Designing a nanobody against a Myxococcota HTH iclR-type domain-containing protein

Target sequence, possibly one domain of the protein: MTTHKRTTSEEAIALLGSVHELSRANLPIDLGVLAGRLGWGVGRVIRVLSHLEKKGLADRGRCRLSLAGLAVATMLEASRATAAA

Starting nanobody: QVQLQESGGGLVAAGGSLRLSCAASGNIFRLLAMGWYRQAPGKERELVASIGSNGGTNYADSVKGRFTISRDNAKNTVYLAMASLKPEDTAVYYCAADLRVRNDNGYLVSLLEDYWGQGTQVTVSS

Predicted structure:
Amino acid sequence: MTTHKRTTSEEAIALLGSVHELSRANLPIDLGVLAGRLGWGVGRVIRVLSHLEKKGLADRGRCRLSLAGLAVATMLEASRATAAA
Amino acid sequence: QVQLQESGGGLVAAGGSLRLSCAASGNIFRLLAMGWYRQAPGKERELVASIGSNGGTNYADSVKGRFTISRDNAKNTVYLAMASLKPEDTAVYYCAADLRVRNDNGYLVSLLEDYWGQGTQVTVSS
């Protein structure tokens, strides 16, 4: 039985943030762009995006956040901005 | 990134008291549900107490009336006050954090399920 890599919370948060940033900037979003921004291979992007999709926070085929995913990304962004000030 | 560090464990006589602390790093503490878990030798890890972002608490039956969980959002810290300690309370105590969100399908899902501290040993002598 081989072990498989599981998705960490840090990976999930990072991908949520990256999709959200691109979407807000009205920039192109695809697997390659996300891989470049995160410093990940495309396979890792797919795994993490699929993980978010299983949780109902993303749409893998469209490389978009769900409404709930957007709400989470927005809350995380707001918390970071408040702490940094 | 949330990092959790427990402190306050140690050796205490039965009937004694301890207060565990869990300091969280990061900027989302007030959004988190926090919990204390314990694992005794040869047993599975079990929930001891949890506290929601709104302050609502829940306790395992075995600790009700003896343990109190609380949080201080200004210090990014959750506490477990343990009183009337028994030898059965001997375990490694772990702090855990979770961000629970309702997805578009109406299901409550956990986003931060792998955020755990390293544990602090509590040993209660008879």

The site is mostly helical. The nanobody's CDR1 lies against target Met75, Leu76 and Arg80, while CDR3 reaches target Ser9, Ile13, Lys55 to Leu57, Leu67, Ala68 and Val72. Numbering is sequential along each chain, not an antibody scheme, and all mutations are in the nanobody. Every structure and outcome here comes from computer prediction, not measurement. Each variant is compared with the working design, the best so far.

1. What do Asn27→Tyr, Leu31→His and Asp114→Tyr do together? Predicted affinity is lower. Asn27 originally rests on target Arg80 and Leu31 on target Met75, while Asp114 grazes target Thr8 and Ser9. The variant cannot be placed reliably, so the cause is unclear.

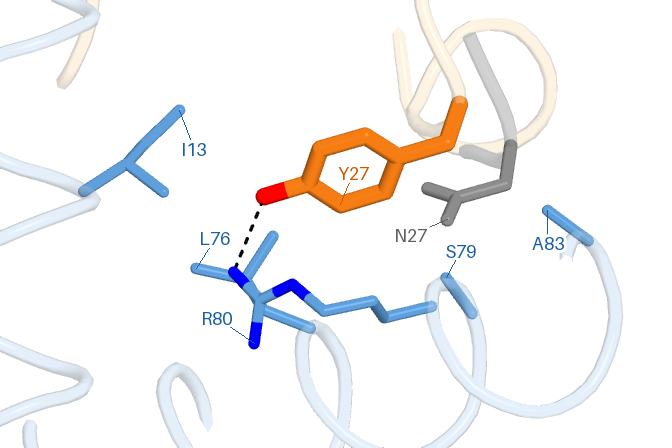
Asn27→Tyr, old side chain gray and new orange, with target Leu76, Ser79 and Arg80 in blue. Each close-up shows one of several predicted models, with close polar atoms joined by dashes; the text goes by what most predictions agree on, which may be fewer bonds.

2. How does Asn27→Gln fare alone? Predicted affinity is about the same, and the starting design stays. This CDR1 residue trades packing on target Arg80 for contact with target Ala83 and a backbone hydrogen bond to target Ser79, plausibly an even exchange.

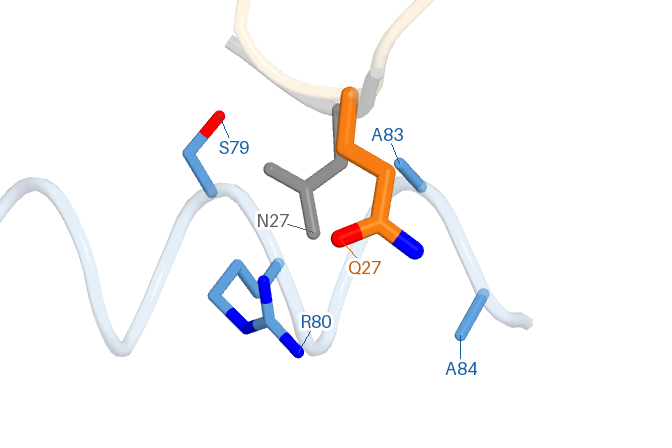
Asn27→Gln beside target Ser79, Arg80 and Ala83.

3. What follows from Leu31→Ala in CDR1? It brings a predicted gain and joins the working design. Alanine still touches target Met75. Binder Arg30 now reaches target Thr82 and binder Leu99 meets target Val72 and Leu76, though binder Leu111 leaves target Leu16. The smaller side chain may let its neighbors settle closer to the helix.

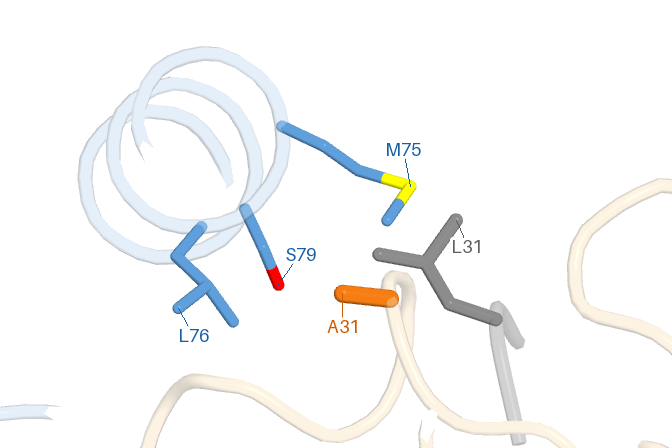
Leu31→Ala beside target Met75, Leu76 and Ser79.

4. What about Arg100→Lys, Arg102→Met and Asn105→Gln in CDR3? The variant underperforms in silico. Before and after, position 102 only brushes target Ala68 and the other two make no lasting contact. Elsewhere, binder Leu99 leaves target Val72 and binder Asp114 loses a hydrogen bond to the target's Ser9 backbone, suggesting an indirect effect on loop shape.

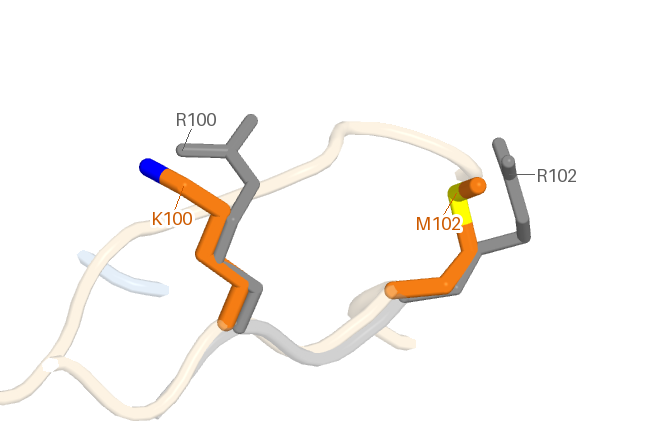
Arg102→Met and Arg100→Lys, with no target residue near enough to draw.

5. How do Arg102→Lys, Asp104→Pro and Asp114→Asn compare? The predicted loss is large. In the working design, Asp104 hydrogen-bonds to the backbone of target Leu67 and Ala68, and Asp114 to target Ser9. Proline cannot supply Asp104's side-chain bonds, a possible cause, but no dependable pose emerges to check this.

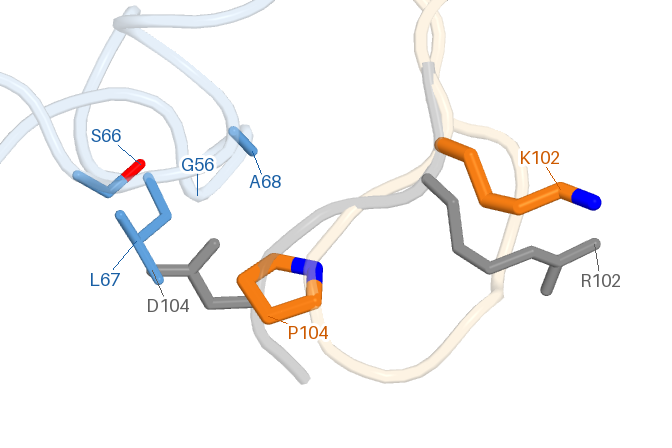
Asp104→Pro and Arg102→Lys near target Ser66, Leu67 and Ala68.

6. What happens with Arg30→Tyr, Arg102→Met and Leu112→Ile? This is expected to be a much weaker binder. Beforehand, Arg30 touches target Thr82 and Leu112 sits against target Ser9 and Ile13. The new arrangement is uncertain, and no single mutation can be blamed.

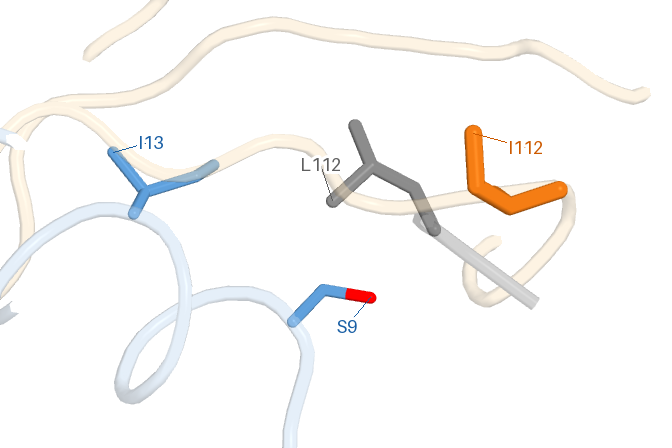
Leu112→Ile overlaid on the earlier pose, with target Ser9 and Ile13.

7. Where do Ala31→Leu, Asn105→Asp and Leu112→Ile lead? The set is computed to be unfavorable and yields no trustworthy pose. Restoring leucine beside target Met75 undoes variant 3, which could explain the loss, although the other mutations may contribute.

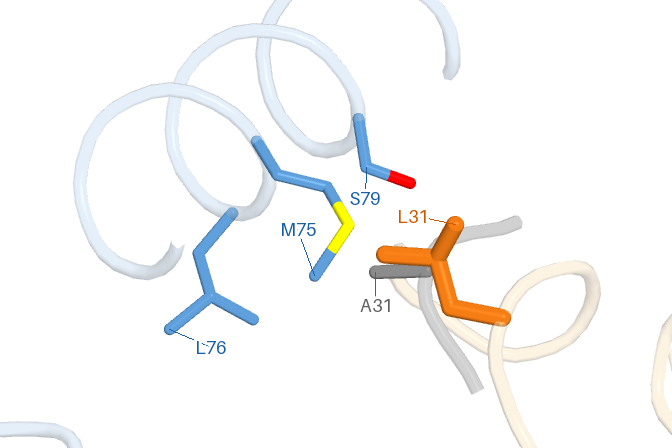
Ala31→Leu beside target Met75, Leu76 and Ser79.

8. What comes of Asn27→Gln, Ala33→Asp and Leu112→Ile? The variant outperforms in silico, and all three are carried forward. Gln27 retains the contacts with target Ser79 and Arg80 and adds target Ala83. Position 33 makes no stable contact either way, and Ile112 covers target Ser9 and Ile13 as leucine does. These contacts do not single out a cause.

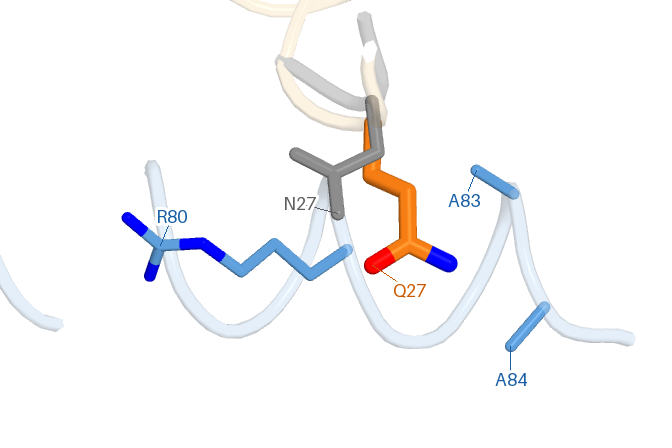
Asn27→Gln with target Arg80, Ala83 and Ala84.

9. What does Arg30→Tyr do alone? Predicted affinity is essentially unchanged, so it is not kept. Position 30 moves from target Thr82 onto target Leu76, Ser79 and Arg80. Binder Ile28 gains target Glu10 and Ile13, but binder Gln27 loses target Ser79 and Arg80, so the changes may cancel.

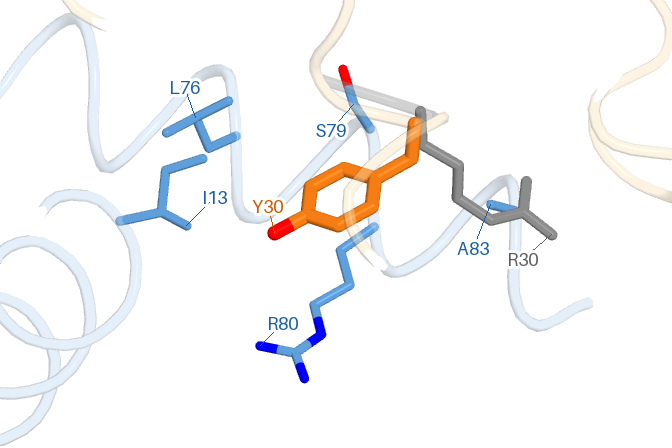
Arg30→Tyr near target Leu76, Ser79 and Arg80, with the old binder overlaid on the new pose.

10. How does CDR3 respond to Leu111→Pro? Predicted affinity is far lower. Leucine only lightly touches a largely hydrophobic patch including target Leu16, Leu52, Leu57 and Val72. Proline may uncover that patch or distort the loop by restricting its backbone, though the variant has no reliable pose.

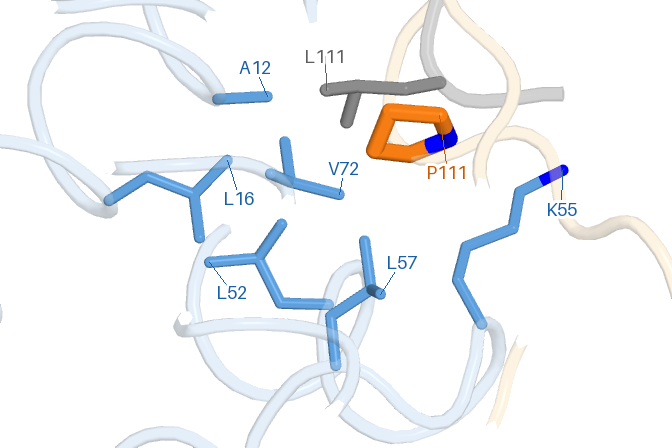
Leu111→Pro among target Leu16, Leu52, Leu57 and Val72.

11. What results from Ile28→Ser, Asp104→Gln and Val109→Tyr? A large predicted loss follows, with no convincing placement. In the working design, Ile28 lies on target Leu76 and Arg80, Asp104 bonds to the target backbone, and Val109 rests on target Lys55. Lost hydrophobic surface, lost charge or added bulk could each be responsible.

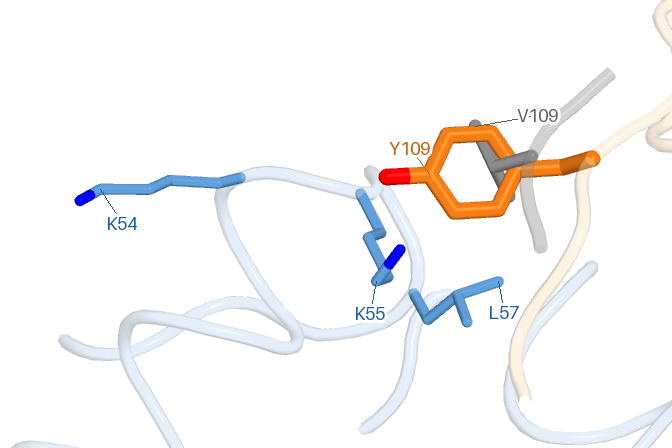
Val109→Tyr overlaid on the earlier pose, with target Lys54, Lys55 and Leu57.

12. What if Arg30→Tyr is paired with Ser53→Asn? Predicted affinity is higher, and both enter the working design. Tyr30 lies against target Ser79 and Arg80, which binder Gln27 again gives up. In CDR2, Asn53 touches and hydrogen-bonds to target Ser79, where serine makes no lasting contact. Since Tyr30 alone is neutral, the longer reach of Asn53 probably makes the difference, perhaps in concert with the tyrosine.

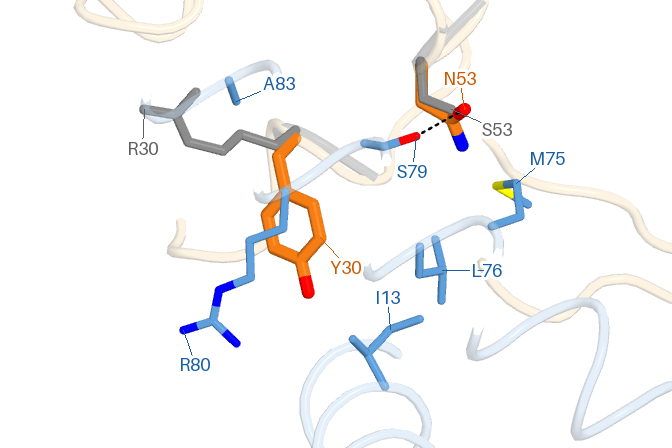
Arg30→Tyr and Ser53→Asn near target Ser79 and Arg80, with the old binder overlaid on the new pose.

13. What is the effect of Ile112→Leu? The variant is expected to be a far weaker binder. Isoleucine sits against target Ser9 and Ile13, whereas leucine now only skims them. The pose shifts, separating binder Ile28 from target Glu10 and Ile13, and binder Tyr30 from target Ser79. Leucine does pack here in earlier designs, so isoleucine's branching near the backbone seems to suit this particular arrangement.

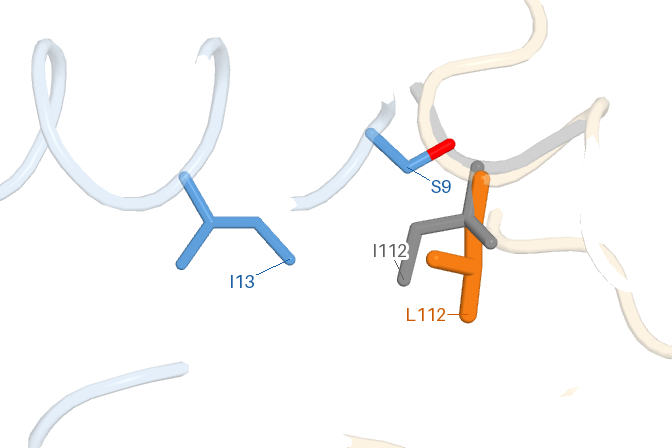
Ile112→Leu beside target Ser9 and Ile13.

14. And Ile112→Pro? It is computed to be strongly unfavorable. No dependable pose remains, but proline's short ring probably cannot replace isoleucine against target Ser9 and Ile13, and it may bend CDR3.

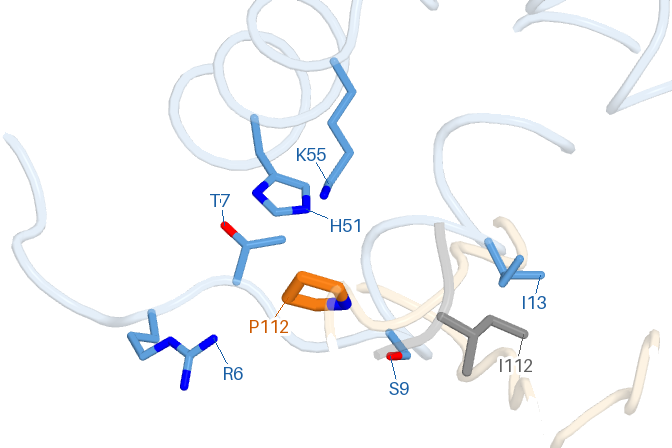
Ile112→Pro overlaid on the earlier pose, with target Ser9, Ile13 and Lys55.

15. How do Tyr30→Gly and Val109→Tyr fare? They underperform in silico by a wide margin. Glycine removes the ring lying on target Ser79 and Arg80, while Tyr109 may crowd target Lys55. With the pose uncertain, either or both could matter.

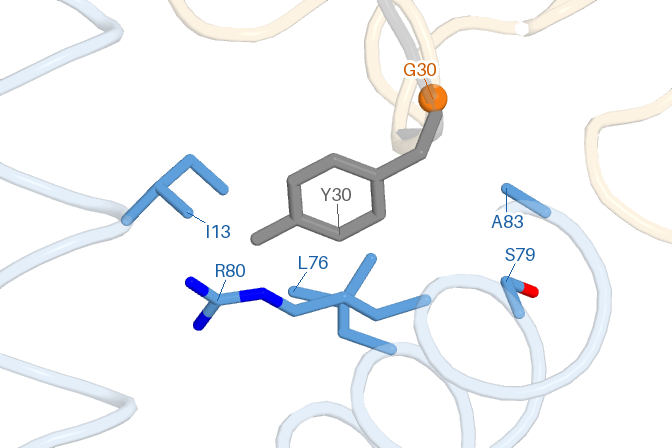
Tyr30→Gly overlaid on the earlier pose, with target Ser79 and Arg80.

16. What do Asp104→Met and Val109→Gln bring? Predicted affinity is much lower. Methionine cannot reproduce aspartate's hydrogen bonds to the backbone of target Leu67 and Ala68, and glutamine replaces compact packing on target Lys55 with a flexible polar chain. Both are plausible causes, though the complex is not modelled with confidence.

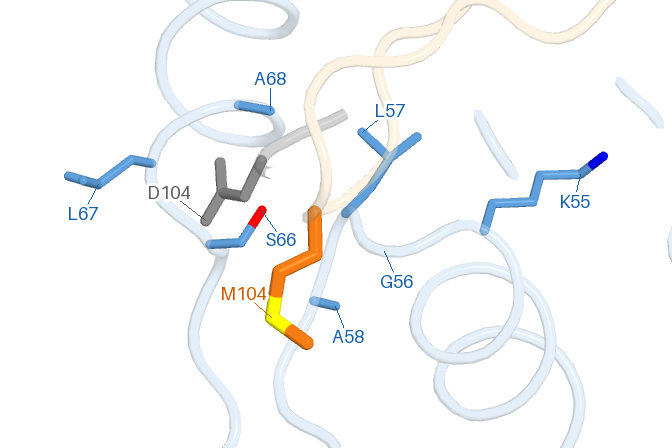
Asp104→Met overlaid on the earlier pose, with target Ser66, Leu67 and Ala68.

17. What about Val109→Ile with Tyr115→Asn? The pair gives a large predicted loss. Isoleucine adds bulk beside target Lys55, and asparagine may be too short to keep Tyr115's hydrogen bond to target Ser9. The variant has no reliable placement, and the two effects cannot be separated.

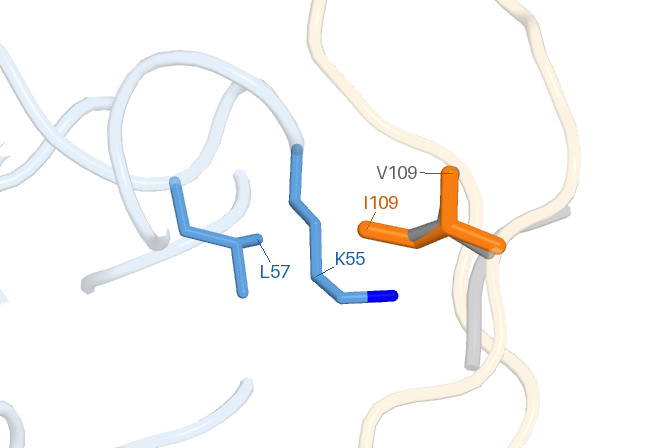
Val109→Ile beside target Lys55 and Leu57.

The best design is variant 12, carrying Asn27→Gln, Arg30→Tyr, Leu31→Ala, Ala33→Asp, Ser53→Asn and Leu112→Ile. It is expected to be a much stronger binder than the start, and its interface is predicted with moderate confidence.

Final sequence: QVQLQESGGGLVAAGGSLRLSCAASGQIFYALDMGWYRQAPGKERELVASIGNNGGTNYADSVKGRFTISRDNAKNTVYLAMASLKPEDTAVYYCAADLRVRNDNGYLVSLIEDYWGQGTQVTVSS

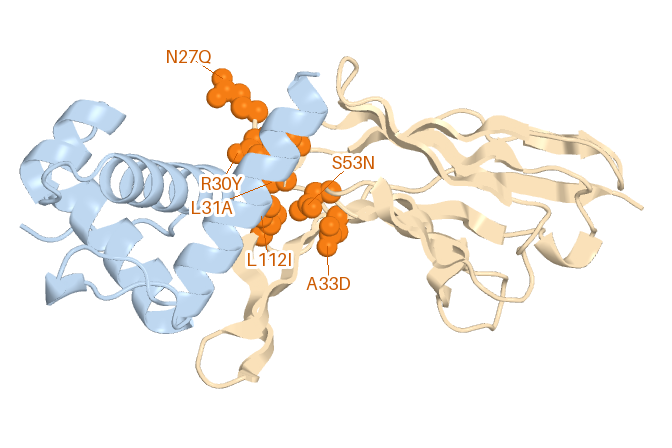
The final complex, target pale blue and binder pale orange, with side chains that differ from the start as orange spheres.

Along the target helix from Met75 to Ala83, the predictions favor a binder with small Ala31 and a hydrogen-bonding Asn53, accompanied by Tyr30. At target Ser9 and Ile13, they favor branched hydrophobic side chains: binder Ile28 and, most clearly, Ile112.

CDR3 carries most of the remaining modelled interface. Its Asp104 bonds to the backbone of target Leu67 and Ala68, its Val101 covers target Leu57 and Val72, and its Tyr115 bonds to target Ser9. Target Lys55 is held by binder Val109 through packing and binder Glu113 through a salt bridge.

The predictions argue against proline at binder positions 111 and 112, and against leucine at 112 in the final arrangement. Replacing binder Asp104 or enlarging binder Val109 also looks risky, although those mutations appear only in combination with others.